# Side-chain changes in a minibinder against a Crossiella DUF4279 protein

A phenylalanine at the end of a short strand marks the binding site on the target, a DUF4279 domain-containing protein from Crossiella. The site also takes in a second strand and a nearby helix, and the binder is a 66-residue minibinder.

Target sequence: MAISRASASLRLFSTKAAAAVVTETLGLDPTTAAERGEPIGKSISTLREQSMWLLESEAEPTEPLSAHLEWLLDELDGKLGALAGLSGDFEVDVWCTVEATNGQGQLTFTPALTARLAGLPCPFSVDLYLGDAEDEDEEDEF

Starting binder sequence: SEEAKRKAIEIFLELFKEAYEQKGPEKRYTIDLSEIGYDVTSFSFYPDGTVSLKFLDGSSSTEKVQ

Here is the predicted structure of the unmutated complex.
Amino acid sequence: MAISRASASLRLFSTKAAAAVVTETLGLDPTTAAERGEPIGKSISTLREQSMWLLESEAEPTEPLSAHLEWLLDELDGKLGALAGLSGDFEVDVWCTVEATNGQGQLTFTPALTARLAGLPCPFSVDLYLGDAEDEDEEDEF
Amino acid sequence: SEEAKRKAIEIFLELFKEAYEQKGPEKRYTIDLSEIGYDVTSFSFYPDGTVSLKFLDGSSSTEKVQ
Repeated sequence: MAISRASASLRLFSTKAAAAVVTETLGLDPTTAAERGEPIGKSISTLREQSMWLLESEAEPTEPLSAHLEWLLDELDGKLGALAGLSGDFEVDVWCTVEATNGQGQLTFTPALTARLAGLPCPFSVDLYLGDAEDEDEEDEF
Repeated sequence: SEEAKRKAIEIFLELFKEAYEQKGPEKRYTIDLSEIGYDVTSFSFYPDGTVSLKFLDGSSSTEKVQ
């Protein structure tokens, strides 16, 4: 019984700057990007209030959280200074999820990974979905 | 419970204290999810050394790593 799935994403949001600025500044293509003022979904009357730039880890969902974080940190290698420069115009974070059966499993961080995470110029967050696998009705987490 | 929250805070603070304050030994740092209980729903680390935890009852705690 272990952690069943994990994910990690670099996220940038802005009410004043275009998502395209992130692509140009970091030299990285996002997984998903959208500009402030674009329609949300099919509703033309609901417009995005913020530009959005997302880079999702390409590690397999069944790989541990550390693999997802290393994927992101490797993509950001040599780019953390540029990322720090974006925080004036963007709200920036690294957002992760971890799903674990019966709340069991271990998150293991090597000293090297911990030091790299401490070097991030933005918050690093993990949402934990530790549901009760023996319960028919899991607490819904979206 | 207050005891579970305090233990969870201590575990997460210990994890990142080594990253922010101490020279790295070769030691792996492991968070055992069963030991923090089911009360923690998320944790966050900030560049200024702040650690924040959210709990199942909707409460949160914030501490600074020194």

All structures and binding changes described here are computed predictions, and none is measured.

The starting binder's first strand forms backbone hydrogen bonds with target L107 and F109, and its second with target F124, V126 and L128. From the binder's helix, L15, F16, A19 and Y20 rest on target F109, F124, T114 and A118, respectively. Each variant is built on and compared with the working design, the best one up to that point.

## Y to R at position 29

Binder Y29, in the first strand, forms a backbone hydrogen bond with target F109. Once it becomes arginine, the predicted interaction is strengthened, and the mutation is carried forward. R29 keeps the bond, and binder F16 gains contact with target T114. Arginine adds no side-chain contact of its own, so the benefit may be indirect.

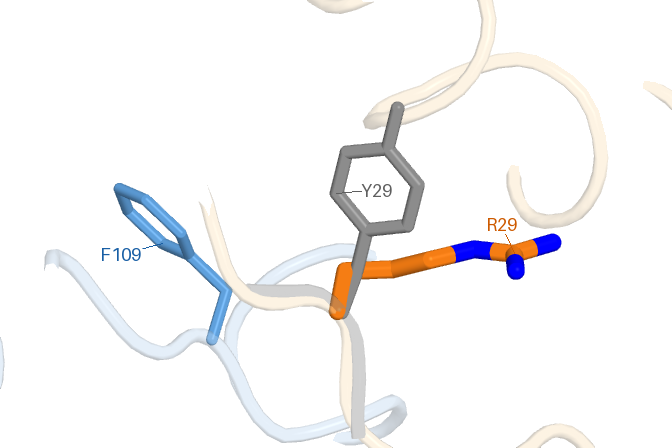
Y to R at position 29 near target F109, with the old side chain gray, the new one orange and target residues blue. These views use one predicted model apiece and draw its polar contacts as dashes; some don't hold up in repeat predictions, and the text doesn't count them.

## T to M at position 41

Binder T41, in the second strand, bonds to the backbone of target L128. Methionine here appears to leave predicted binding unaffected, and the working design keeps threonine. M41 makes the same bond, which involves only main-chain atoms, and its longer side chain finds no new partner.

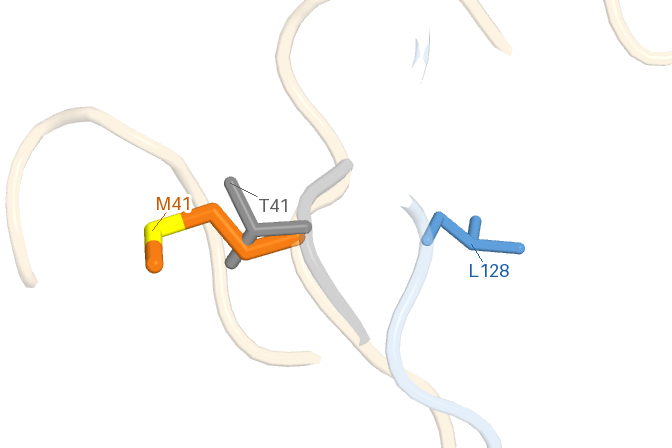
T to M at position 41, beside target L128.

## F to L at position 45

Binder F45 lies against target A118 and bonds to the backbone of target F124. The predicted effect of leucine is an improvement, and it joins the working design. L45 keeps the bond but gives up A118. Binder F16 loses target L117, while binder Y38 gains L130 and G131. A smaller hydrophobic side chain may let the strand settle more easily.

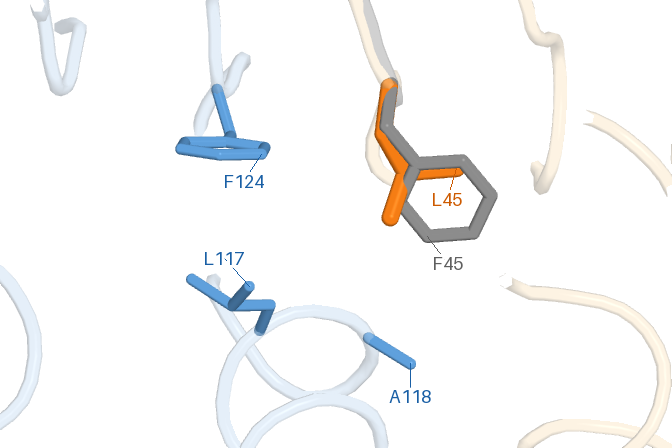
F to L at position 45, with target L117, A118 and F124.

## T to Y at position 30, I to T at 31 and D to T at 32

In the binder's first strand, T30 touches target Q106 and hydrogen-bonds to T108, I31 pairs with the L107 backbone, and D32 grazes G105 and Q106. The combination is predicted to be detrimental and is set aside. Y30 touches Q106 and T108 without the hydrogen bond, T31 keeps its pairing and contacts L107, and T32 remains peripheral. The lost bond or the greater polarity at 31 could contribute, but neither is isolated.

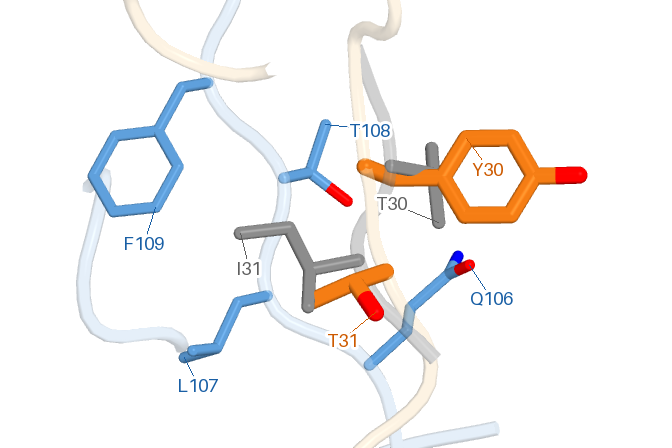
T to Y at position 30 and I to T at 31, along target Q106, L107, T108 and F109.

## F to I at position 43, S to H at 44 and L to W at 45

Binder F43 covers target F124, V126 and L128, S44 hydrogen-bonds to S125, and L45 pairs with the F124 backbone. This variant falls far short of the working design in predicted binding and is dropped. The binder shifts on the target. I43 retains side-chain contact only with L128, H44 loses the bond to S125, and W45 meets F124 as binder F16 leaves it. Together the mutations probably disrupt the hydrophobic fit.

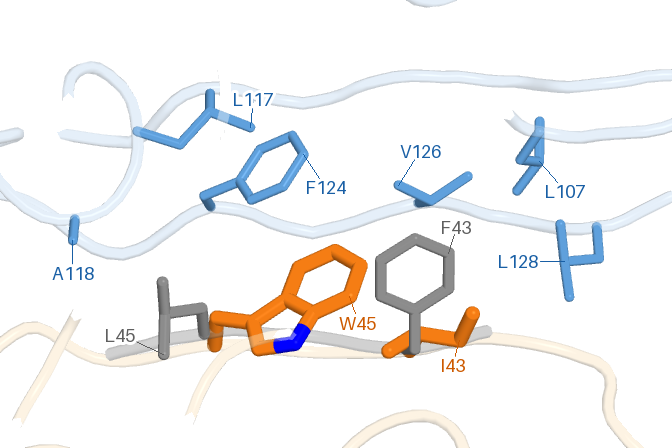
F to I at position 43 and L to W at 45, among target L107, F124, V126 and L128.

## L to A at position 15, F to A at 16 and R to Q at 29

Binder L15 contacts target F109 and T114, F16 contacts F124, and R29 pairs with the F109 backbone. With all three replaced, the modeled interaction is severely undermined, and the variant is discarded. A15 only brushes T114, and A16 has no stable partner. Q29 keeps the pairing and adds a hydrogen bond to T114. The loss of hydrophobic bulk from the helix is a likely cause, although the mutations are not separated.

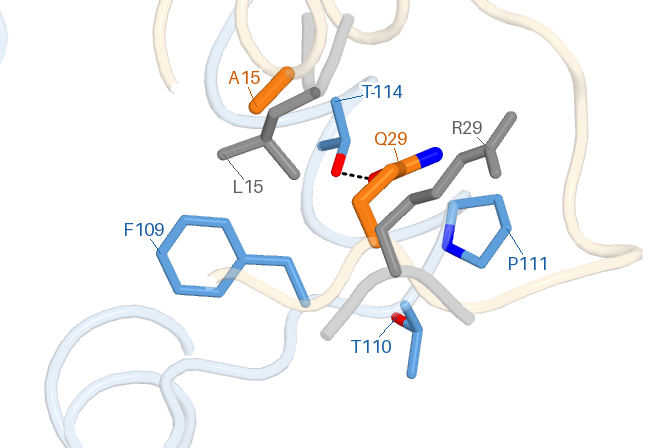
R to Q at position 29 and L to A at 15, near target F109, T110, P111 and T114.

## R to T at position 28, S to T at 44 and L to R at 56

Binder R28 lies on target T108 and T110, S44 hydrogen-bonds to S125, and L56 makes no lasting target contact. These mutations appear to enhance predicted binding, and all three are carried forward. T28 keeps only T110, T44 preserves the S125 bond, and R56 reaches the backbone of target G131, a suitable acceptor for arginine's hydrogen-bond donors.

Binder P25 also settles onto target P111, T114 and A115, while binder A19 and F43 lose T114 and L128, respectively. The new loop contacts may explain the gain, but no single mutation can be credited.

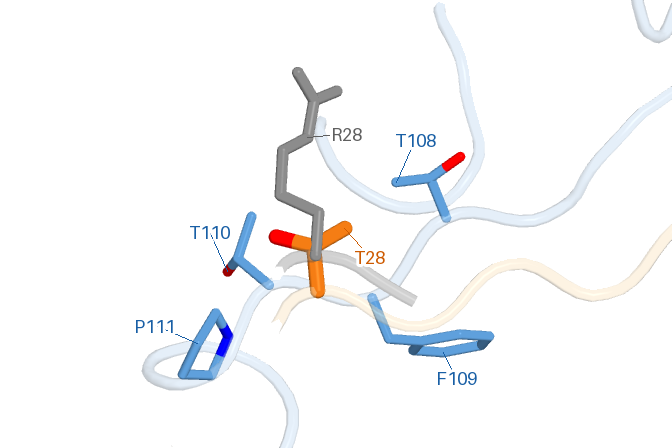
R to T at position 28, beside target T108, F109, T110 and P111.

## G to M at position 24

Binder G24 sits in the loop after the helix, with no stable target contact. The computed effect of methionine is a reduction in binding, so glycine stays. M24 also finds no partner, and the bond from binder R56 to target G131 disappears, despite added contacts with target T114, L117 and F124. The loop may need backbone angles that glycine adopts most easily.

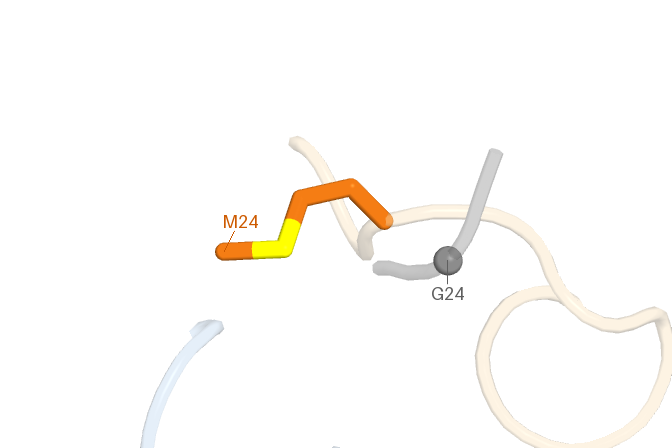
G to M at position 24, with no target residue close enough to be drawn.

## E to I at position 26

Binder E26, in the same loop, makes only glancing contact with target P111. Isoleucine is predicted to be detrimental and is not kept. I26 presses against P111, but binder P25 loses P111, T114 and A115. The new hydrophobic contact seems to displace a more useful one.

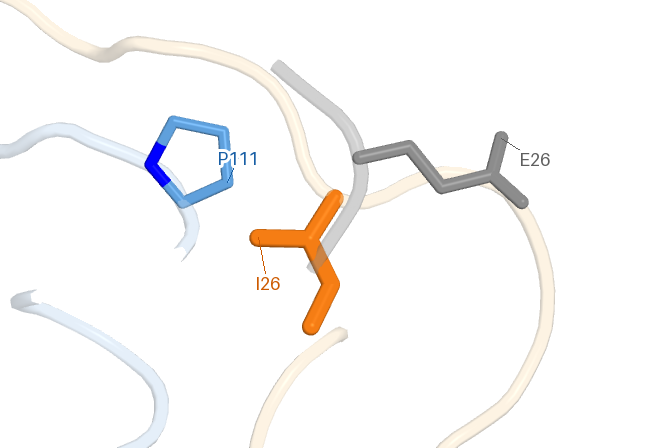
E to I at position 26, beside target P111.

## G to M at position 24, E to S at 26 and D to V at 39

Of these binder loop residues, G24 and D39 have no consistent target partner, and E26 grazes P111. The variant underperforms the working design in predicted binding and is set aside. The new residues engage the target no further, and binder Y38 loses target L130. Methionine at 24 is unfavorable alone and may account for the decline.

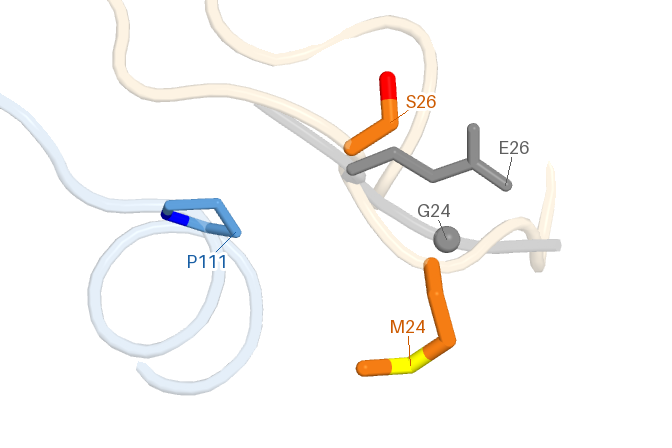
E to S at position 26 and G to M at 24, near target P111.

## Y to M at position 20

Binder Y20 rests on A118 in the target's helix. Once methionine replaces it, the predicted interaction weakens, so tyrosine stays. M20 scarcely reaches A118, and binder R56 loses its bond to target G131, although binder A19 and F43 regain T114 and L128. A broad ring probably covers the small alanine better than a flexible chain does.

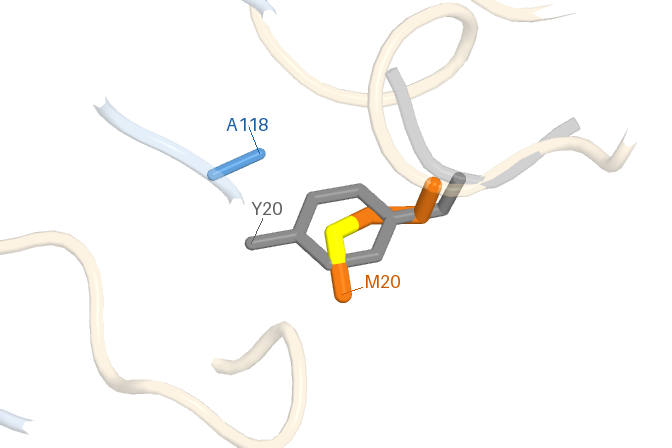
Y to M at position 20, opposite target A118.

## T to I at position 30

Binder T30 now contacts only target Q106. Isoleucine appears to leave modeled binding about the same, and the working design keeps threonine. I30 also contacts Q106, while binder I31 gains target F109 and binder F43 loses L107. Both side chains are β-branched and suit a strand, which may make them interchangeable here.

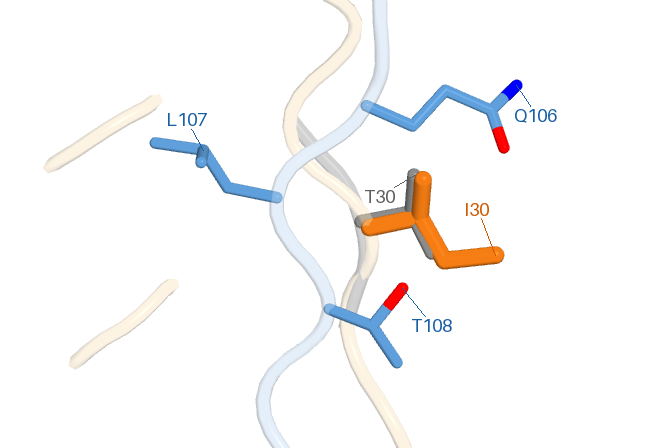
T to I at position 30, along target Q106, L107 and T108.

## L to F at position 45

Binder L45 pairs with the backbone of target F124, and this mutation restores the starting residue. The predicted effect is a reduction in binding, so leucine remains. F45 adds side-chain contact with F124 and binder F16 regains target L117, but binder R56 loses G131. The preference for leucine holds in both directions, suggesting that fit matters more here than added contact.

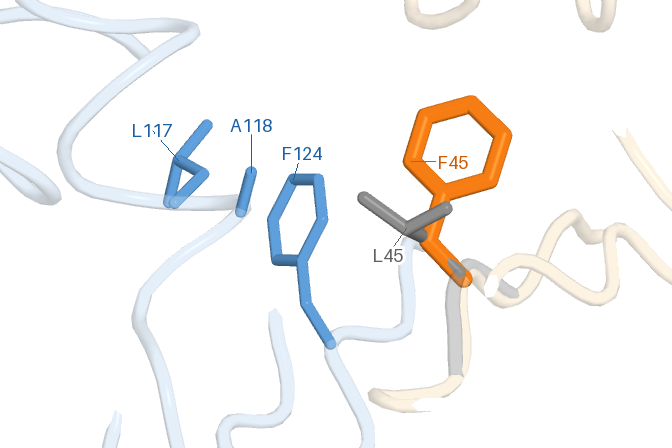
L to F at position 45, with target L117, A118 and F124.

## E to W at position 26

Binder E26 lies at the fringe of target P111. Tryptophan is computed to be detrimental and is dropped. W26 rests on P111, and binder P25 again loses P111, T114 and A115. As with isoleucine, a bulky hydrophobic neighbor seems to draw the proline off the target's helix.

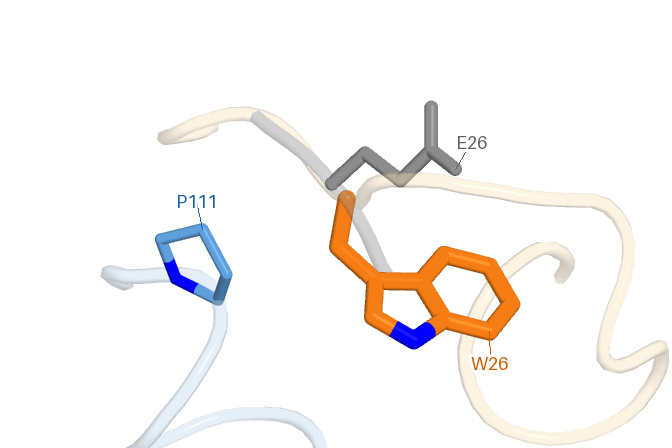
E to W at position 26, beside target P111.

## T to Q at position 28, D to H at 32 and Y to F at 46

Binder T28 contacts target T110, D32 skims G105 and Q106, and Y46 lies on P123. This variant trails the working design in predicted binding and is not adopted. Q28 adds contact with target T108, while H32 and F46 touch what their predecessors did. The contacts do not explain the decline.

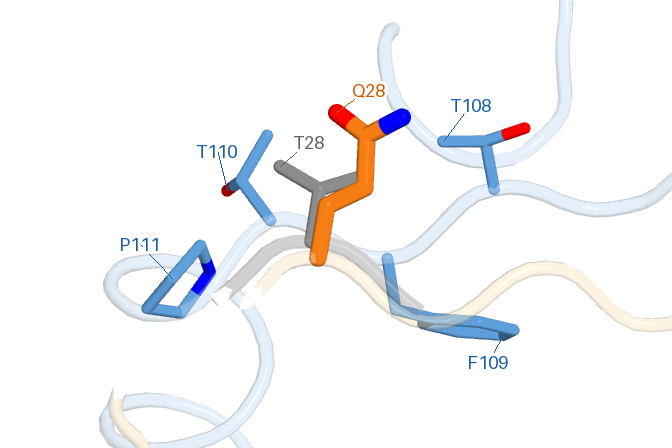
T to Q at position 28, beside target T108, F109, T110 and P111.

## L to F at position 15

Binder L15 sits against target F109. Once it becomes phenylalanine, the predicted interaction is greatly weakened, and leucine is retained. F15 still meets F109, and binder F43 regains target L128, so no lost contact explains the result. The larger, rigid ring may fit poorly in this space.

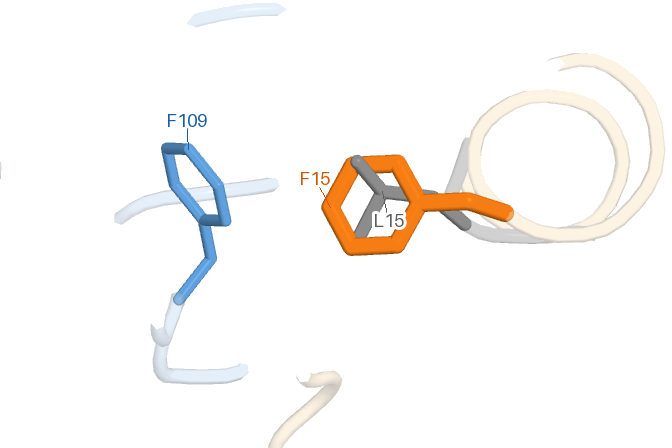
L to F at position 15, against target F109.

## F to L at position 16

Binder F16 spans target T114 and F124. Leucine appears to impair predicted binding severely, so phenylalanine stays. L16 holds no stable target contact, binder F43 loses F124, and binder R56 loses G131. Gains at binder I31, F43 and L45 do not compensate. Leucine, like alanine earlier, probably lacks the reach of the aromatic ring.

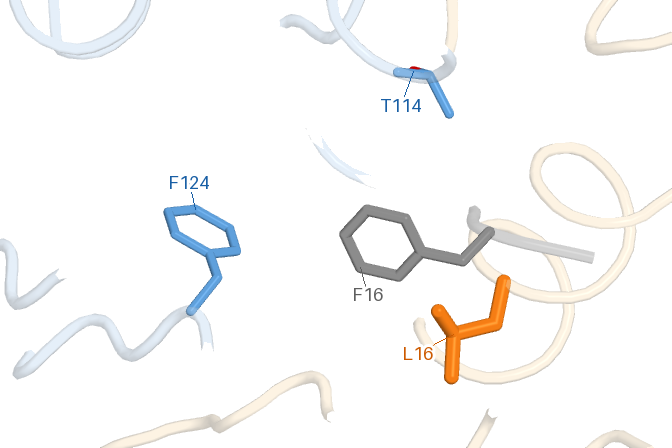
F to L at position 16, near target T114 and F124.

## The final design

The best design carries R to T at position 28, Y to R at 29, S to T at 44, F to L at 45 and L to R at 56. Its predicted binding is far better than the starting binder's, and its interface is modeled with confidence.

Final binder sequence: SEEAKRKAIEIFLELFKEAYEQKGPEKTRTIDLSEIGYDVTSFTLYPDGTVSLKFRDGSSSTEKVQ

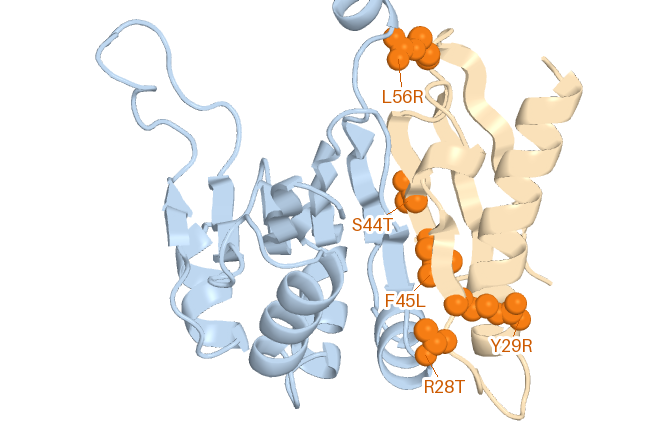
The final complex, with the target pale blue, the binder pale orange and side chains that differ from the start as orange spheres.

## What the target wants from a binder

The predictions favor a binder that pairs with both target strands, through binder positions 29 and 31 on one side and 41, 43 and 45 on the other. Hydrophobic side chains of particular sizes complete the fit: leucine at 15 against target F109, phenylalanine at 16 against T114 and F124, tyrosine at 20 over A118, and leucine at 45. Phenylalanine at 43, spanning target L107, F124 and V126, is worth keeping, though it is changed only in combination.

Around this core, the predictions favor arginine over tyrosine at binder position 29 and, as a set, threonines at 28 and 44 with arginine at 56. Glycine at 24 and glutamate at 26 suit the loop that places binder P25 on the target's helix. Position 30 tolerates isoleucine, and 41 tolerates methionine.

The changes to avoid are an aromatic ring at binder position 15 or 45, a smaller side chain at 16, methionine at 20 or 24, and bulky hydrophobic residues at 26. Several of these add a local contact while weakening predicted binding, so each new contact needs weighing against what it displaces.